The target was a putative lipoprotein from Leptonema: MARILVLAILTLLFTACHDPVEQKCLKICDKVVQCAASDQGAELQTRVRISCMDGCTIHQADILECYNENMECETLGKCMFNAIMSQY

The starting antibody Fv, with its heavy chain (HC) and light chain (LC) each numbered sequentially, was: VH: QVQLVQSGAEVKKPGSSVKVSCKASGYTFTYNAINWVRQAPGQGLEWMGRVVAYSGSTDYAEKFKKRVTITADKSTSTAYMELSSLRSEDTAVYYCARALFPYLAFAYWGQGTLVTVSS VL: EIVLTQSPDFQSVTPKEKVTITCSANSASPFYYWYQQKPDQSPKLWVHGGNYLESGVPSRFSGSGSGTDFTLTINSLEAEDAATYYCHHVYNYISTFGGGTKVEIK

Backbone model:
């Protein structure tokens, strides 16, 4: 009984880790890594992804006002720069 | 490996122009921007401007705006910086640098090109 | 006009002592960086923004700051850290460098 309940709770926690905000930022940041570091080693790609996720989770509303999944790297760069700079 | 290889040193007379090249390899050239930074002997770094390789869009520092032209040739993965109306004060090492993302840190630098302006 | 003031211009520091370099901008931005430059070499990106060290940068280096004021710290100076350090600030697509800080071993 207790062990089955613990496994069920862990399964629910794994499912809840895919919240909509995180999923949108994961897609955006995959594109950012493609633009900035796709030809780089895994360490640099990971650092770029982490930095992007931090910025995206804070500034998601402003990023989504300009973000389009078909953007080329220049337009994406402006979109993210302006969204982050809007608070300064 | 990301490389930025610049053209060789130049000696110029006052009033002339110089055009420095920066050949990029090891990454997708059109994904990023090339920035130009100069350093006079014994002095600090001075940002001159940038070109976004995809669109050719430029931003220039106000100090150089009337004399600098920065361009990119996508077919050769090469950026150029041309500085006109040279003065002795323009004697410097000129660097090209690739940003991590078009408007961010300069993660990769060329070897520098010494331009000497003397009479 | 964007102004980025870096201080001090020069430090001569006993090995193992702490080095602190500051930059102050007249416009707030989260986009600031630190570069290390040794004589006759190109600058190297060293620290991003808050405290994101480039690959291969020793953990004795740290960055901190907010909006207009940024600090680079070397907790315990090593001989190989003797170099000139530059801050870099981006505001409205304009990049500005600080004047540099030359760090020497005493």
């Amino acid at each position: 009984m207790a062990r089955i309940l613990v496994l069920a709770i862990l399964t629910l926690l794994f499912t809840a880790c895919h919240d909509p905000v995180e999923q949108k930022c994961l897609k955006i940041c995959d594109k950012v890594v493609q633009c900035a570091a796709s030809d780089q080693g895994a360490e640099l790609q990971t650092r770029v992804r982490i930095s992007c996720m931090d910025g995206c989770t804070i500034h998601q509303a402003d990023i989504l006002e300009c973000y389009n999944e078909n953007m080329e790297c220049e337009t994406l760069g402006k979109c993210m720069f302006n969204a982050i700079m809007s608070q300064y | 490996q990301v490389q930025l290889v610049q053209s060789g040193a130049e000696v110029k007379k006052p009033g002339s122009s110089v055009k420095v090249s920066c050949k990029a390899s090891g990454y997708t050239f059109t994904y990023n921007a090339i920035n130009w930074v100069r350093q006079a002997p014994g002095q600090g770094l001075e940002w001159m401007g940038r070109v976004v390789a995809y669109s050719g869009s430029t931003d220039y520092a106000e100090k150089f705006k009337k004399r600098v032209t920065i361009t990119a040739d996508k077919s050769t993965s090469t950026a150029y910086m041309e500085l006109s109306s040279l003065r002795s004060e323009d004697t410097a090492v000129y660097y090209c640098a690739r940003a991590l993302f078009p408007y961010l840190a300069f993660a990769y630098w060329g070897q520098g090109t010494l331009v000497t302006v003397s009479s | 006009e964007i102004v980025l003031t870096q201080s001090p211009d020069f430090q001569s520091v006993t090995p193992k002592e702490k080095v602190t370099i500051t930059c102050s901008a007249n416009s707030a931005s989260p986009f600031y960086y630190w570069y290390q430059q040794k004589p006759d070499q190109s600058p190297k990106l060293w620290v991003h923004g808050g405290n994101y060290l480039e690959s291969g940068v020793p953990s004795r280096f740290s960055g901190s700051g907010s909006g207009t004021d940024f600090t680079l710290t070397i907790n315990s100076l090593e001989a190989e850290d003797a170099a000139t350090y530059y801050c870099h600030h981006v505001y409205n697509y304009i990049s500005t460098f600080g004047g540099g800080t030359k760090v020497e071993i005493k």

All structures and binding effects described here were predicted by computation, and none was measured.

HC Y27->D + HC S57->F was expected to reduce affinity greatly. HC Y27 had packed against target D39 and made a backbone hydrogen bond to it, while HC S57 only grazed target E74 and K78. The mutant could not be placed reliably. Putting one aspartate near another may have caused repulsion, but the mutations were not separated.

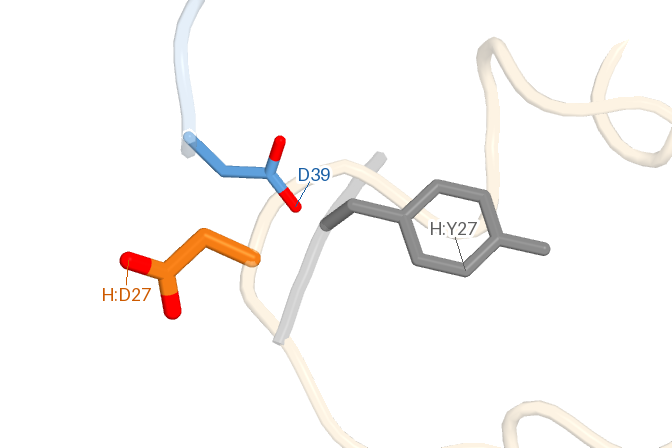
HC Y27->D beside target D39, with the old side chain gray, the new one orange and the target blue. The close-ups each come from a single predicted structure, whose polar contacts are dashed; the description keeps to bonds found in a majority of the models.

LC P30->L + LC F31->I + LC Y93->K was expected to reduce affinity, and its pose was uncertain. The original rings had together covered target K78, F81, I84, M85 and Y88, with LC Y93 also hydrogen-bonding to target N82. Removing them probably spoiled the fit to this largely hydrophobic patch.

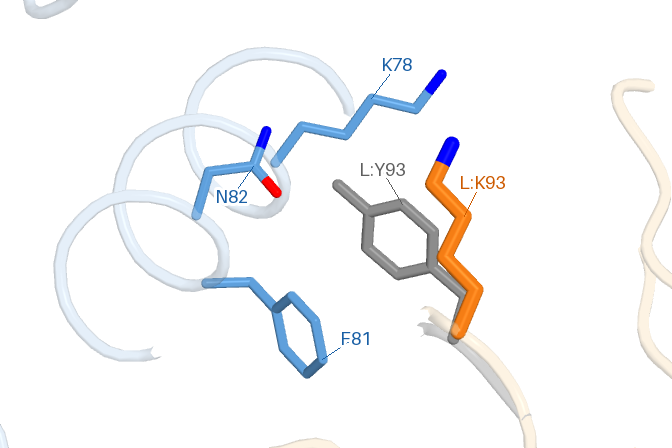
LC Y93->K, overlaid on the baseline pose, with target K78, F81 and N82.

A large drop in affinity was expected from LC P30->L + LC L53->G + LC Y91->Q. LC P30 and LC Y91 had both rested on target M85, and the LC L53 backbone had hydrogen-bonded to target R47. No dependable pose emerged, though polar glutamine and more flexible loops were plausible liabilities.

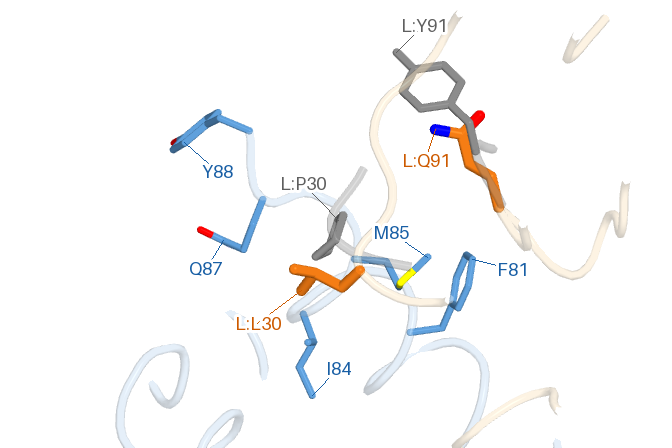
LC P30->L and LC Y91->Q near target F81, I84, M85 and Y88.

HC P102->Y was expected to enhance affinity and became the baseline. The proline in CDR-H3 had hardly reached target C73 and E74; tyrosine packed on both and hydrogen-bonded to the E74 backbone. HC L104 also gained packing on target F81. Filling this space apparently outweighed losing the packing of HC Y27 on target D39 and HC Y31 on target Q34, and HC R98's hydrogen bond to target A36.

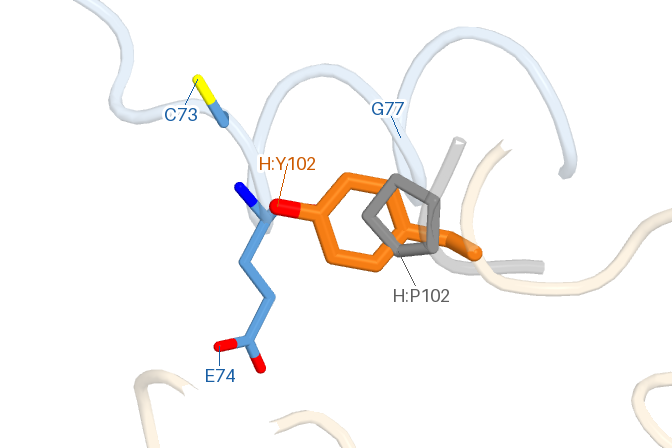
HC P102->Y with target C73, E74 and G77.

For HC Y27->E + HC Y103->P + LC Y93->K, the expectation was much lower affinity. HC Y27 was now marginal to the interface, but HC Y103 had lain against target K78 and F81, and LC Y93 against target F81 and N82. With no reliable pose to inspect, stripping aromatic cover from F81 was a likely but unproven cause.

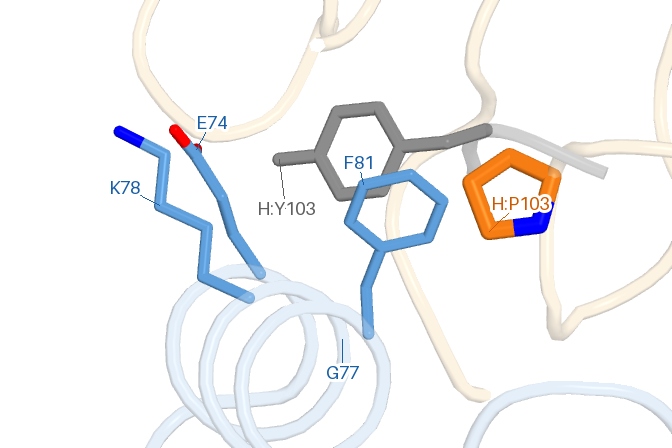
HC Y103->P, overlaid on the baseline pose, with target E74, G77, K78 and F81.

LC Y93->W was expected to reduce affinity. Tryptophan packed on target K78, F81 and N82 but gave up the tyrosine's hydrogen bond to N82. HC L104 also lost its packing on target F81, and HC S55 its backbone hydrogen bond to target E74. The bulkier ring seemed a poor trade for a well-placed hydroxyl.

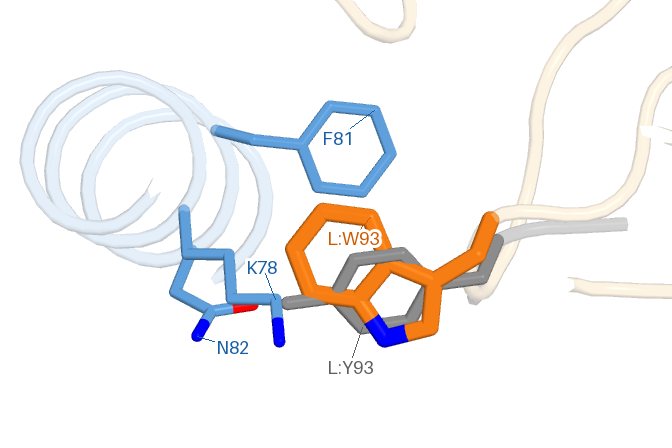
LC Y93->W with target K78, F81 and N82.

Lower affinity was expected for HC Y54->I + LC S55->E + LC Y93->R, and the pose shifted. HC I54 packed on target E74 in place of the tyrosine's packing and hydrogen bond with target E72. LC E55, at a position previously without steady contact, brought a like charge near target E43. LC R93 kept target F81 and reached Y88 but lost the bond to N82. Any of these could have contributed.

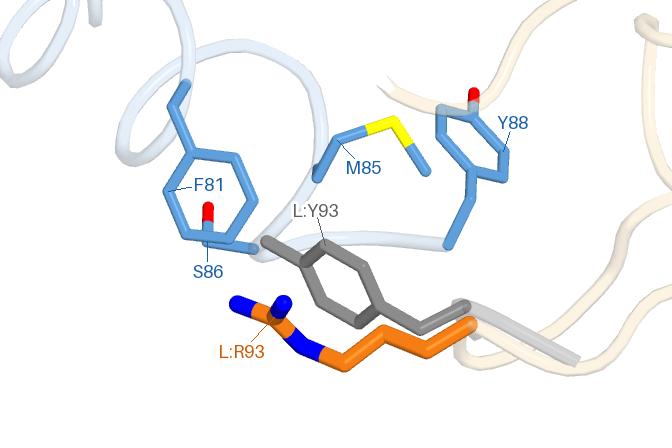
LC Y93->R with target F81, M85, S86 and Y88, the old binder overlaid on the new pose.

HC Y54->R + HC L100->I + LC F31->Y was expected to reduce affinity. HC R54 replaced ring packing and a hydrogen bond at target E72 with a salt bridge. HC I100, like the leucine, only brushed target A36. LC Y31 kept its packing and added a hydrogen bond to the target F81 backbone. HC S55 lost its backbone bond to target E74, but the contacts did not clearly explain the outcome.

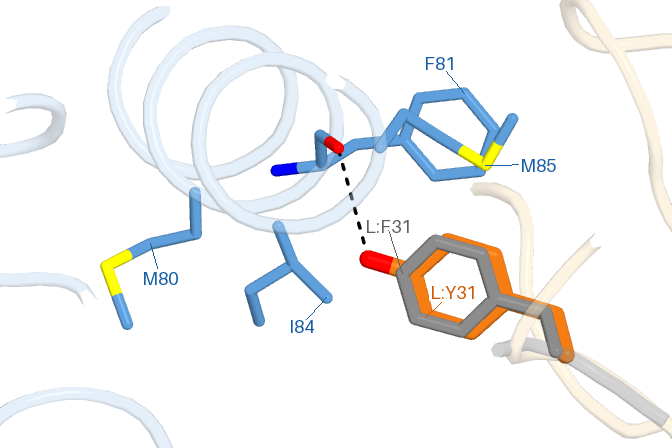
LC F31->Y among target M80, F81, I84 and M85.

With HC V52->L + LC Y52->F, affinity was expected to improve, and both mutations entered the baseline. HC L52 packed on target E74 as valine had, while LC F52 packed on target R47, which tyrosine had scarcely touched. HC Y54 gained packing on target E74, and HC Y102 on target G77. Closer nonpolar contact may have helped, though neither mutation could be credited alone.

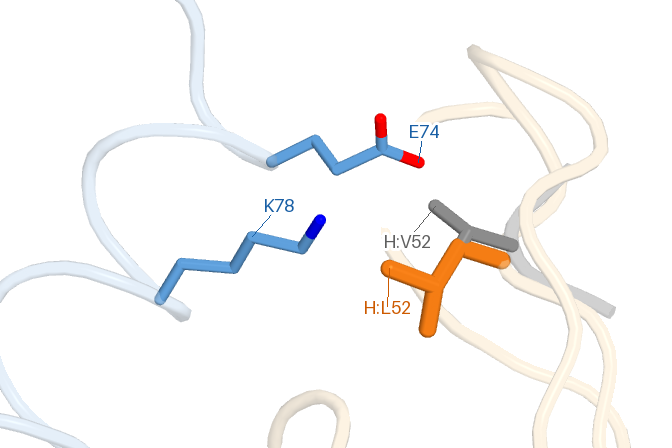
HC V52->L beside target E74 and K78.

HC Y27->S + HC Y103->W + LC Y91->R was expected to reduce affinity sharply. HC S27 remained peripheral, HC W103 added target G77 to K78 and F81, and LC R91 kept target M85 while hydrogen-bonding to the Y88 backbone. However, HC Y54 stopped packing on target E72 and E74, and HC Y102 lost its hydrogen bond. Local gains may have come at the expense of the fit around E74.

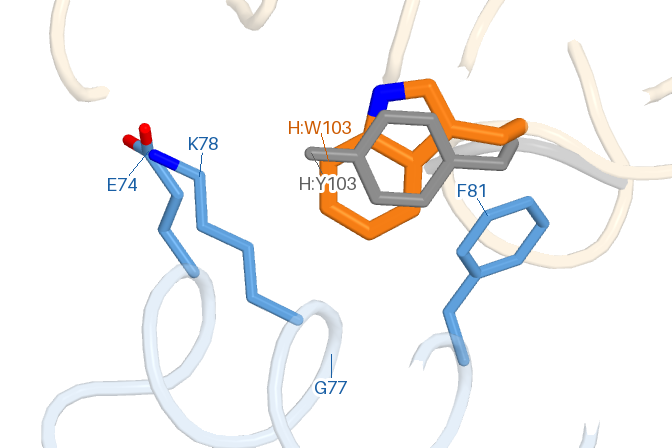
HC Y103->W with target E74, G77, K78 and F81.

LC N92->Q was expected to leave affinity about the same and was not kept. Asparagine had grazed target F81 and M85, and glutamine grazed only M85. Neither amide engaged the surface much.

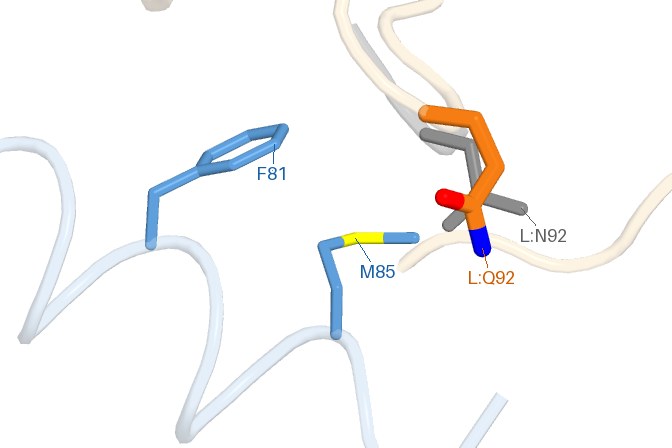
LC N92->Q near target F81 and M85.

Little change in affinity was expected from HC Y54->F, so the baseline stood. Phenylalanine preserved the packing on target E72 and E74 and made a backbone hydrogen bond to E74. The hydroxyl therefore appeared dispensable here.

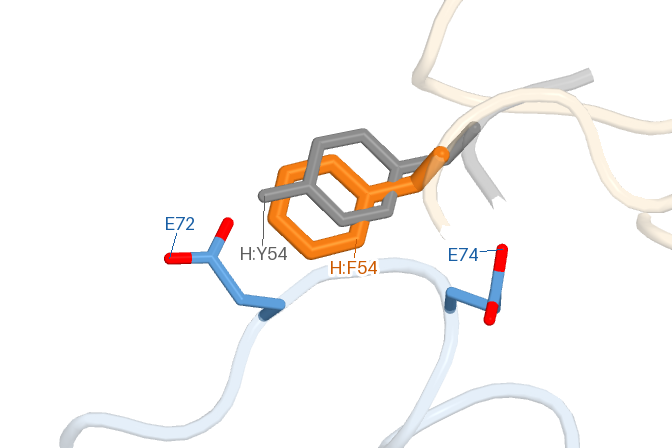
HC Y54->F with target E72 and E74.

HC Y31->P + HC F101->Y was expected to lower affinity. HC P31 kept target C73, and HC Y101 kept target V32, A36 and G77, but both lost their packing on target C35. Uncovering that residue, or bringing a hydroxyl into a nonpolar site, could have been responsible.

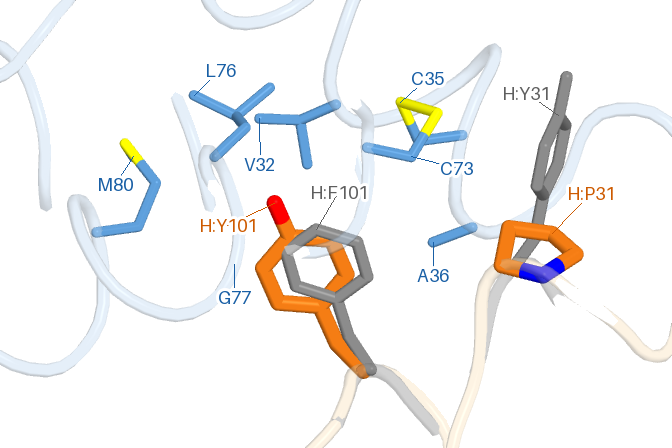
HC Y31->P and HC F101->Y around target V32, C35, A36, C73 and G77.

The mutant HC Y27->N + HC Y103->A + LC Y91->K was expected to lose much of its affinity and had no trustworthy pose. HC Y27 had barely met the target, so the likelier costs were removing the HC Y103 ring from target K78 and F81 and putting a charge against target M85.

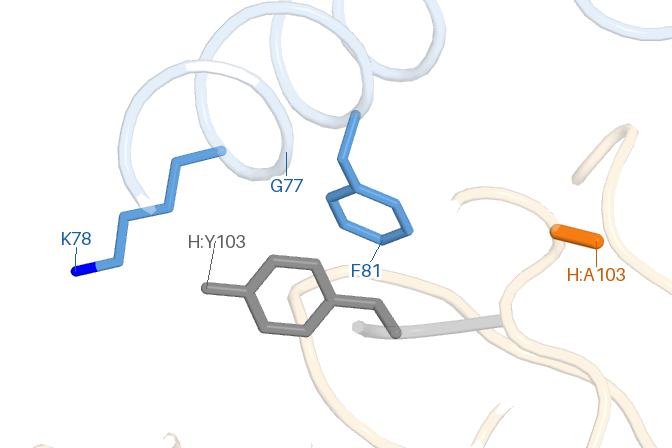
HC Y103->A, overlaid on the baseline pose, with target G77, K78 and F81.

HC Y54->Q + LC P30->L + LC Y93->F was expected to reduce affinity substantially. HC Q54 held target E74 but lost E72, LC L30 still packed on target Y88, and LC F93 packed on target F81 and N82 without the hydrogen bond. These modest changes did not fully explain so large a predicted drop.

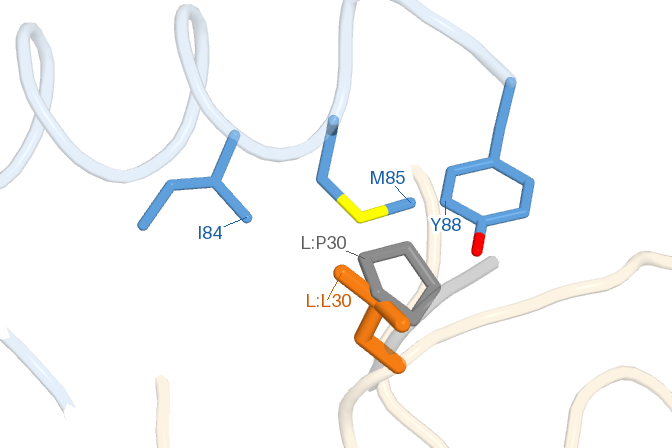
LC P30->L with target I84, M85 and Y88.

Enhanced affinity was expected from HC Y102->F + LC F52->Y + LC N92->W, which became the baseline. HC F102 retained packing on target C73, E74 and G77 without the hydrogen bond, suggesting that the ring was what mattered. The restored LC Y52 left target R47 and only skimmed I50 and D54. LC W92 packed on target N82, M85 and S86, which the amides had scarcely reached. That added coverage was the most plausible benefit, although it was not tested alone.

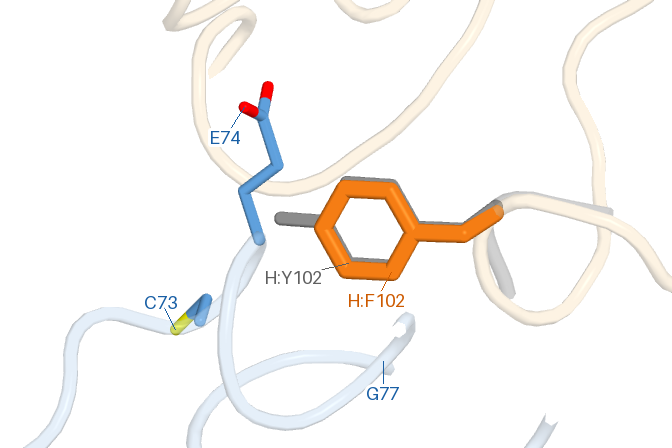
HC Y102->F with target C73, E74 and G77.

This mutant was the best overall, with a confidently modelled interface and far higher expected affinity than the start. Its net mutations were HC V52->L + HC P102->F + LC N92->W: VH: QVQLVQSGAEVKKPGSSVKVSCKASGYTFTYNAINWVRQAPGQGLEWMGRVLAYSGSTDYAEKFKKRVTITADKSTSTAYMELSSLRSEDTAVYYCARALFFYLAFAYWGQGTLVTVSS VL: EIVLTQSPDFQSVTPKEKVTITCSANSASPFYYWYQQKPDQSPKLWVHGGNYLESGVPSRFSGSGSGTDFTLTINSLEAEDAATYYCHHVYWYISTFGGGTKVEIK

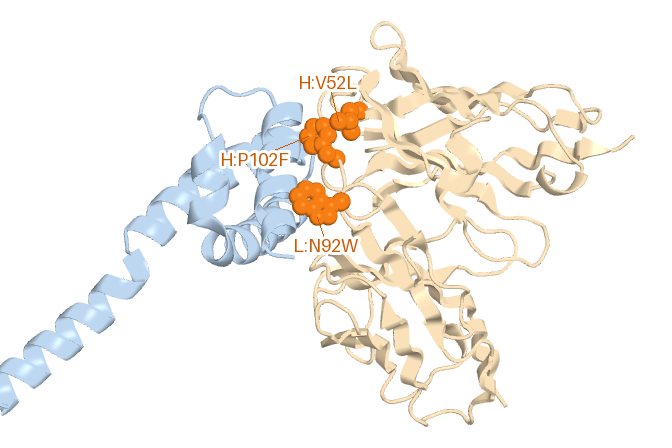
The final complex, with the target pale blue, the binder pale orange and side chains differing from the start as orange spheres.

The predictions favored broad aromatic and nonpolar coverage of the target's helical surface from C73 to S86, extending to the adjacent V32, C35 and A36. On the heavy chain, this meant phenylalanine or tyrosine at HC 102 against target C73, E74 and G77, the same at HC 54 against target E72 and E74, and HC L52 and HC S55 beside E74. HC Y31 and HC F101 covered the patch around target C35 and A36.

Around target F81 and M85, the predictions favored keeping HC Y103, LC F31 and LC Y91, with LC P30 against target Y88 and a large ring at LC 92. LC 93 did best as tyrosine, probably because it combined packing on target F81 with a hydrogen bond to N82.

Changes to avoid included replacing these rings with small, polar or charged side chains, enlarging HC Y103 or LC Y93 to tryptophan, and placing acids near target D39 or E43, though most of that evidence came from combined mutations. New hydrogen bonds or a salt bridge did not ensure a predicted gain; the clearest came from putting a ring where a residue had barely reached the target.